# Designing a nanobody against a lamprey zonadhesin-like protein

The target was Zonadhesin-like from Petromyzon marinus, possibly a single domain of it: MGWEQWNGPTNTENTGPDDDFSRPGFGNYLLLDSEYNNPGTALLLESPALRSSGCLVLSFHYFLYGSAETMAINVYINKAVNGQPVWTVQGNQGEQWILARVMFPESGNVQFAIEGVRGETPESDIAVDSVCISVCEPSGKYEVVVVAVFI

The starting binder was a nanobody (VHH): EVQLQASGGGLVQAGGSLRLSCAASGSFDGIDSMAWYRQSPGKERELVAKSSGGSTTLADSVKGRFTISNDAAKNTVDLQMNSLKPEDTAVYYCNAEVRGRFGILRVYLNVWGQGTQVTVSS

The two are predicted to dock like this:
């Protein structure tokens, strides 16, 4: 069980992408493969602990396509102390890559977690690509994409 | 990234022996399990043997004939295959469950090696 580093089409018909989102630096995407993960399995992608000076934004592309109603992606901020996701998508979102952005518009310590939840049927592959954490503007008027988060 | 390199396949007569070896390399915090799977033409990939947390699991069809062993210091797993039968003919895949990384992210990875052909002639 676990996320797979994958490229090209997934093995299960009518679910998952045929290719990754990022093209010029062509690399792998992360796949929650329904074939190798049991229904209801939840898998995490966890950032290190980060220090926000006033605004951080998590951005990623996701592919959530298939017939499973319970397949989902959740995002947590400081999951160790907060049990509720701050962002959720569930069920079929069409055969497309979609951009997600989740903002932490505060100063302090932050850890982002992306959670993929395998749905009830095999048509529940979940893909994630282009994960980035950037400094942002708290007003939200302009988002300046700055080099990836410093550790 | 994490990669698995398998070796040791080939052609052998029925009753013979082969030893497969698999090594994990790359950037990771630890390996939770290493396993061997096999796939014959027209069949689904099946678990042959798994080593996890000091415990081992063998498929019923290979018990008494195959032995799995790991070396945690070298991040390797070996499959000793004795008393080989024609029905053991398959592509054998190494697999690992790894506490790894993807960029700055910590990720629980399911990693596959490239297959190695084992052919047992009658």

Residues are numbered sequentially along each chain, not by an antibody scheme. All structures and binding effects described here came from computation rather than measurement.

The site on the target included the N-terminal residues M1 to Q5, the strand and loop from L44 to P48, the C-terminal stretch from V147 to I151, and L30, Y36 and V131.

The nanobody engaged it mainly through CDR3. The backbone of binder R106 hydrogen-bonded to that of target E46, while binder Y108 and N110 did the same with target W3. Hydrophobic CDR3 side chains lay alongside these bonds, and framework residue W112 rested against target Y36. Each mutant was made from, and compared with, the incumbent, the best design up to that point.

## 1. N110H

N110H was predicted to bind worse, and the starting design remained the incumbent. Histidine preserved this CDR3 position's contacts with target M1 and G2 and its backbone bond to W3, but lost the hydrogen bond to E4. Asparagine's amide is a good donor to a carboxylate, and the bulkier ring probably could not match its geometry.

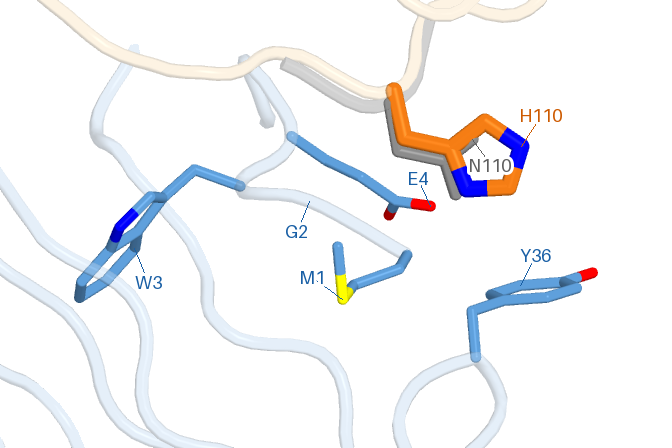
N110H beside target M1, G2, W3, E4 and Y36, with the old side chain in gray, the new one in orange and target residues in blue. Throughout, dashed lines are the polar contacts of just the one model drawn; the text counts only contacts that most of the models share.

## 2. V107I

Predicted binding was reduced by V107I, which was not kept. In the middle of the CDR3 contact stretch, valine lay against target W3 and L45. Isoleucine also reached target L30, and binder E97 and W112 gained contacts with target M1 and E4, respectively. However, binder L109 lost touch with target W3. The extra carbon may have crowded its neighbor, a reminder that added contacts need not mean a better fit.

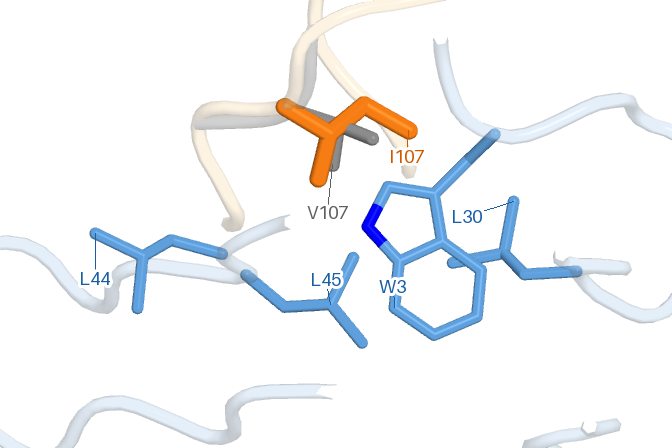
V107I with target W3, L30, L44 and L45.

## 3. E97V

E97V was predicted to be severely damaging and was discarded. Near the start of CDR3, glutamate had hydrogen-bonded to the backbone of target M1. Valine's short, nonpolar side chain cannot do so, which plausibly removed an anchor on the target's N-terminus. The mutant could not be placed reliably on the target, so its contacts were unknown.

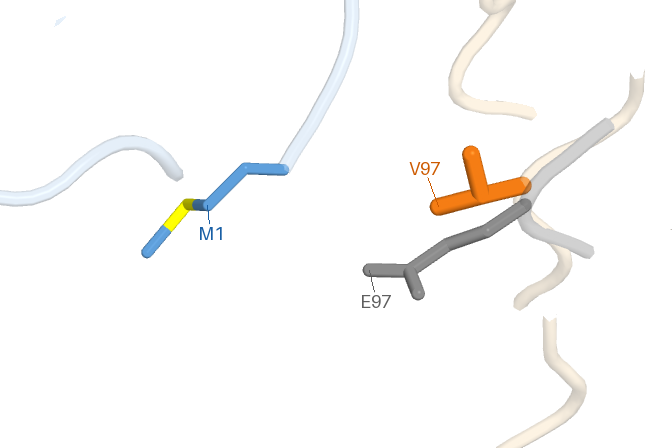
E97V next to target M1.

## 4. N110D

N110D was predicted to destabilize the complex greatly and was rejected. No dependable binding arrangement emerged. Aspartate has nearly the shape of asparagine, but trades a hydrogen-bond donor for a negative charge. Beside target E4, that probably turned an attraction into a repulsion.

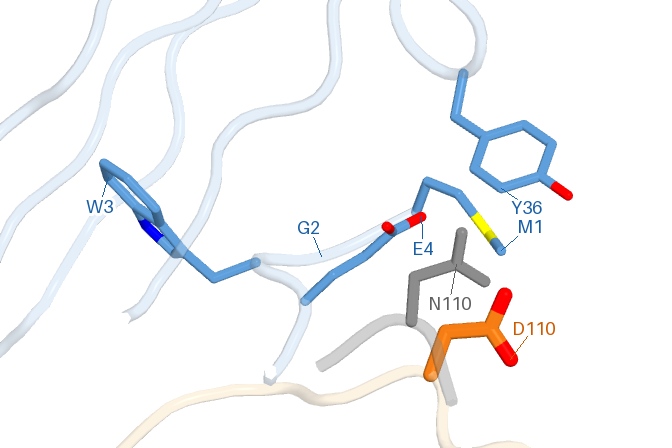
N110D among target M1, G2, W3, E4 and Y36.

## 5. V107W+N110T

The double mutant V107W+N110T was predicted to bind far worse, leaving the incumbent in place. Its position on the target was uncertain. Tryptophan may have been too large for valine's place against target W3 and L45, and threonine may have been too short to reach target E4. Neither mutation was tested alone, so the blame could not be divided.

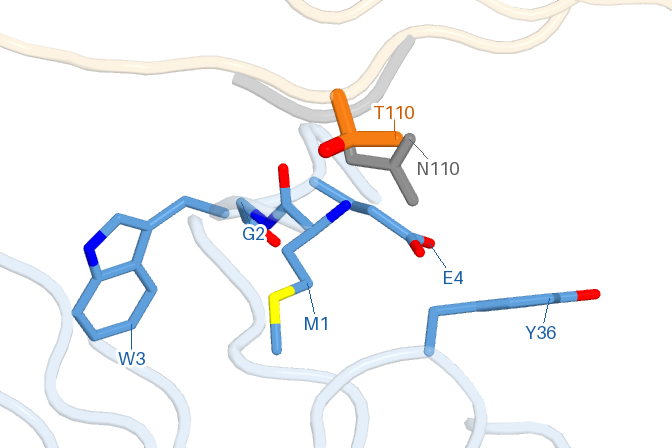
N110T laid onto the earlier design's pose, with target M1, G2, W3, E4 and Y36.

## 6. R106I+Y108F

With R106I+Y108F, predicted binding was sharply reduced, and the pair was dropped. Both original CDR3 residues had made backbone bonds, R106 to target E46 and Y108 to target W3, and Y108 had also touched target M1. Isoleucine and phenylalanine can make the same backbone bonds, so these contacts did not explain why no convincing complex was found. The lost charge or hydroxyl may have helped to shape the loop.

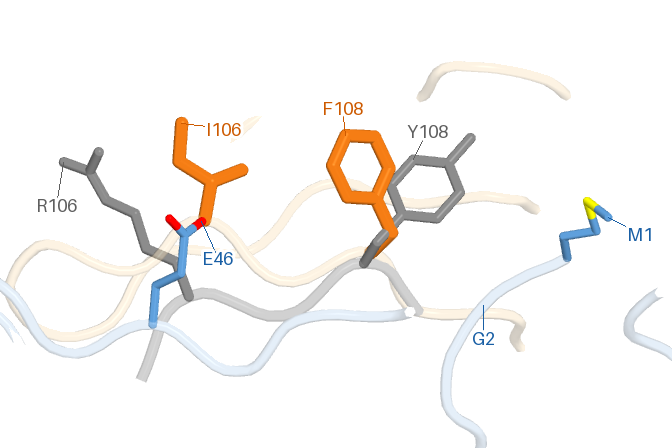
R106I+Y108F overlaid on the earlier design's pose, with target M1, G2 and E46.

## 7. V107M+L109Y

V107M+L109Y was predicted to be very harmful and was not carried forward. Binder V107 and L109 had both leaned on target W3. A longer methionine and a broad tyrosine ring may have overfilled the space around that tryptophan, although there was no trustworthy structure to show this or to separate the two effects.

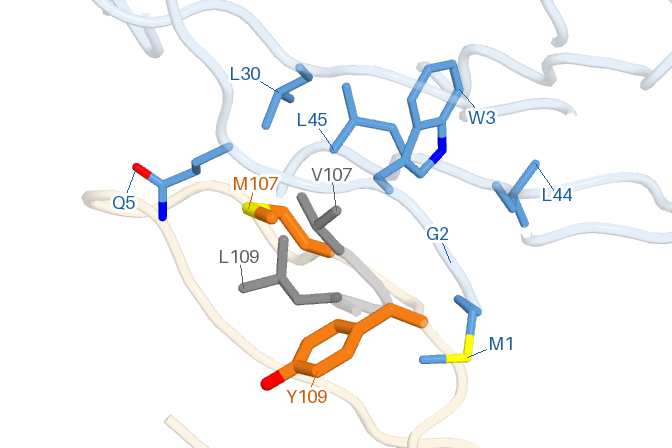
V107M+L109Y with nearby target residues, including W3, Q5, L30 and L45.

## 8. L105R+R106T

L105R+R106T was predicted to bind much worse and was set aside, with no well-defined binding mode. In CDR3, leucine had nestled against target E46, S47 and V131. Arginine might seem a partner for the glutamate, but burying its charge near a valine would probably be costly. Threonine at binder position 106 could also have disturbed the backbone pairing with target E46.

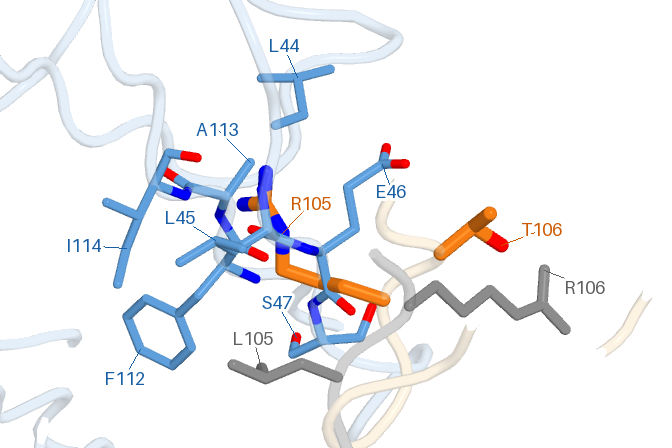
L105R+R106T laid onto the earlier design's pose, with target L44 to S47 and target F112 to I114.

## 9. L109I

L109I was predicted to be strongly destabilizing, so leucine stayed. It had contacted target W3, whereas the mutant found no reliable placement. The two residues share size and hydrophobicity, but isoleucine branches closer to the backbone. This suggested a strict requirement for shape or loop conformation, though the contact alone did not explain so large an effect.

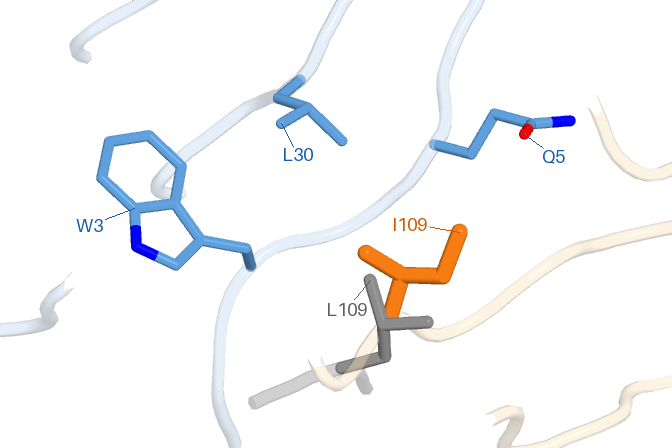
L109I near target W3, Q5 and L30.

## 10. N110I

Predicted binding was greatly reduced by N110I, and the mutation was discarded. The new contacts could not be established, but isoleucine has no side-chain donor to offer target E4. Together with the histidine and aspartate mutants, this pointed to a need for a compact, neutral hydrogen-bond donor at binder position 110.

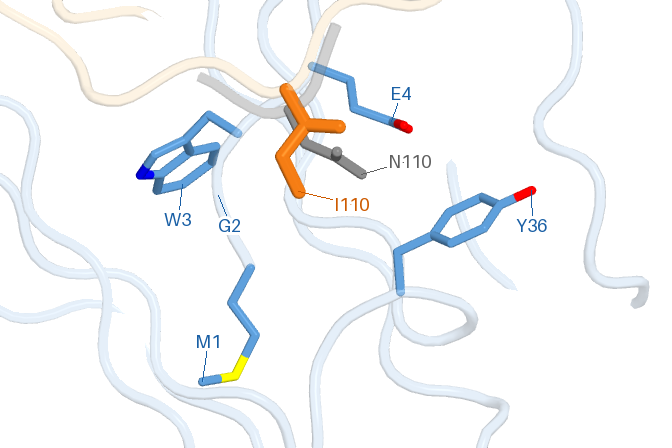
N110I alongside target M1, G2, W3, E4 and Y36.

## 11. R101F+R106F

R101F+R106F was predicted to be highly damaging and was not adopted. Binder R101 had only grazed target Q5, and R106 had bonded to target E46 through its backbone, so the contacts said little about why no credible complex resulted. Removing two positive charges from CDR3 may have weakened attraction to a site bearing the acidic E4 and E46.

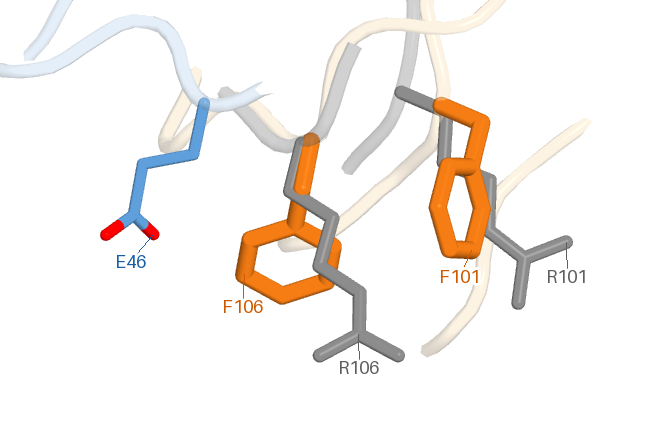
R101F+R106F with target E46.

## 12. F102I

F102I was predicted to bind better, and this mutant became the incumbent. Like phenylalanine, isoleucine at this CDR3 position lay against target Q5 and L30. With the partners unchanged, the contacts offered no clear explanation. A smaller, branched hydrophobic side chain may have fitted that surface more comfortably than a flat ring.

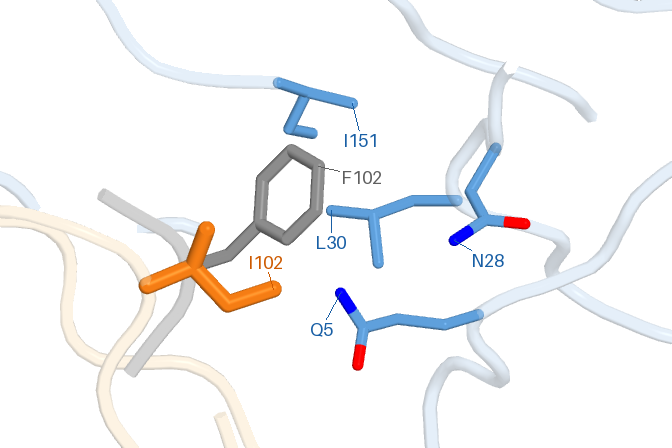
F102I among target Q5, N28, L30 and I151.

## 13. L105Y+N110W

Added to the F102I incumbent, L105Y+N110W was predicted to be severely harmful and was rejected. In that incumbent, binder L105 sat against target S47, V131 and F150, while binder N110 fitted against target M1, G2 and E4 and hydrogen-bonded to W3 and E4. The mutant's placement was unresolved. Either ring may have been too bulky, and the earlier mutants at position 110 suggested that losing asparagine could have been enough.

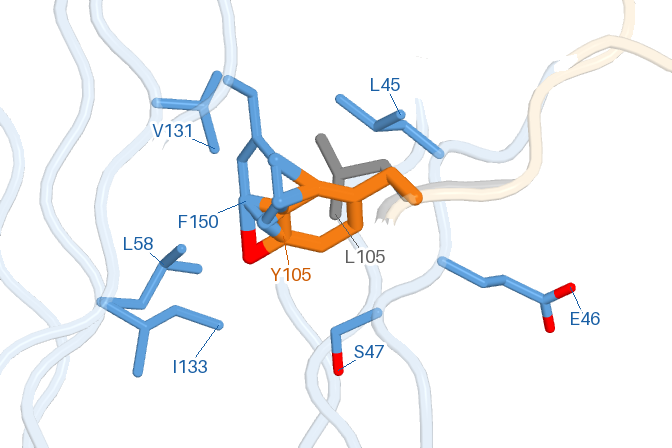
L105Y with surrounding target residues, including E46, S47, V131, I133 and F150.

## 14. S52A+T57D

Predicted binding was improved by S52A+T57D, and both mutations joined F102I in the incumbent. Neither CDR2 position made lasting contact with the target, before or after. The differences appeared in CDR3, where I102 and L105 gained contact with target V149 and I104 lost contact with target A148. The benefit was presumably indirect, perhaps a shift in how CDR3 sat, and could not be credited to either mutation alone.

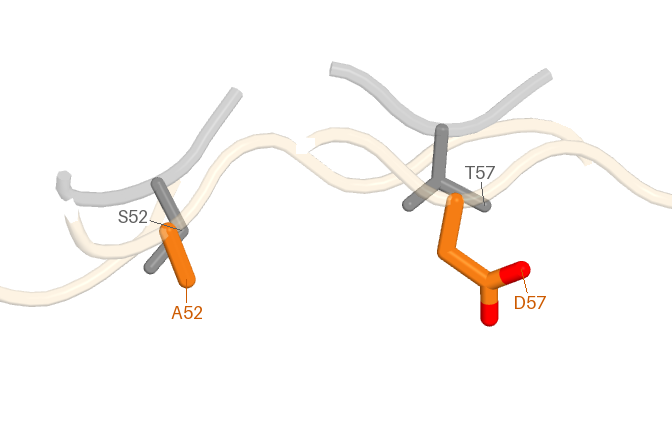
S52A+T57D on the binder, with no target residue close enough to be drawn.

## 15. I102Y+L105I

I102Y+L105I was predicted to bind worse, so the incumbent stood. At binder position 102, tyrosine hydrogen-bonded to target Q5, retained L30 and I151, and exchanged V149 for F150. At position 105, isoleucine retained target S47 but left V131 and V149 for L45, E46 and F150. Binder V2 and L109 also gained contacts with target Q5. The new interactions apparently did not repay the loss of hydrophobic contact with the two target valines, though either mutation could have been responsible.

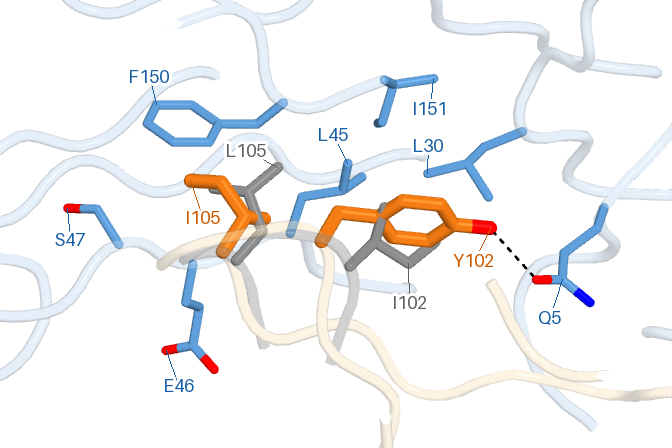
I102Y+L105I with target Q5, L30, L45, E46, S47, F150 and I151.

## 16. L58Y

L58Y was predicted to be tolerated, with binding about unchanged, and it was not retained. Neither leucine nor tyrosine at this CDR2 position touched the target consistently, which probably explained why the larger, more polar side chain mattered so little.

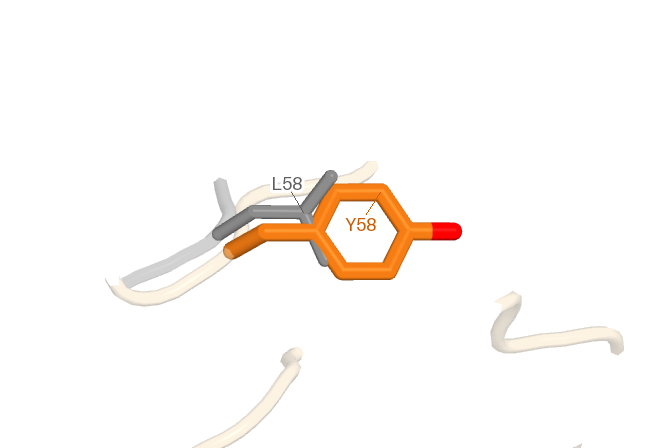
Binder mutation L58Y, with no target residue near enough to be shown.

## The resulting design

The best design carried S52A+T57D+F102I and was predicted to bind far better than the starting nanobody, with a confidently modelled interface.

Its sequence was: EVQLQASGGGLVQAGGSLRLSCAASGSFDGIDSMAWYRQSPGKERELVAKSAGGSTDLADSVKGRFTISNDAAKNTVDLQMNSLKPEDTAVYYCNAEVRGRIGILRVYLNVWGQGTQVTVSS

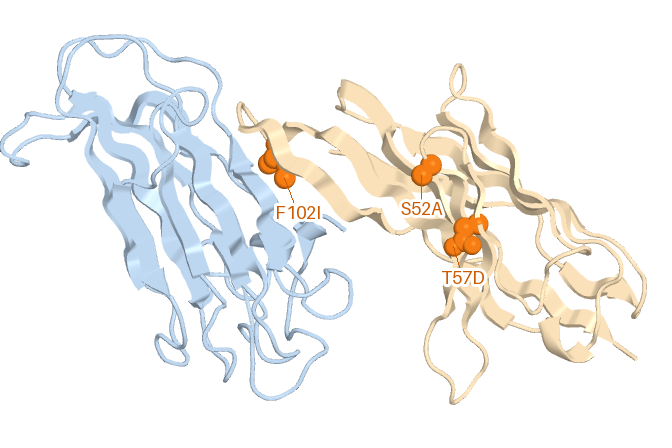
The whole final complex, with the target in pale blue, the binder in pale orange and the side chains that differ from the start as orange spheres.

## What this target wants from a binder

The predictions favored a CDR3 that paired its backbone with the target's, through binder positions 106, 108 and 110, and held the target's N-terminus with two polar side chains. These were glutamate at 97, accepting a hydrogen bond from the backbone of target M1, and asparagine at 110, donating one to target E4.

Around these bonds, the preference was for aliphatic side chains of particular shapes. Binder V107 and L109 suited target W3, and even isoleucine reduced predicted binding at either position. Isoleucine was favored over phenylalanine at 102, where it finally met target Q5, L30, V149 and I151. Binder L105 covered target S47, V131 and V149. Binder I104 and W112 also contacted the target but were never varied. Away from the interface, S52A+T57D was predicted to be helpful as a pair.

The predictions argued against valine at 97 and against acidic, nonpolar or ring-bearing replacements at 110. They also gave reason to avoid extra bulk around target W3 and to leave binder R101, L105, R106 and Y108 alone, although that evidence came mostly from double mutants.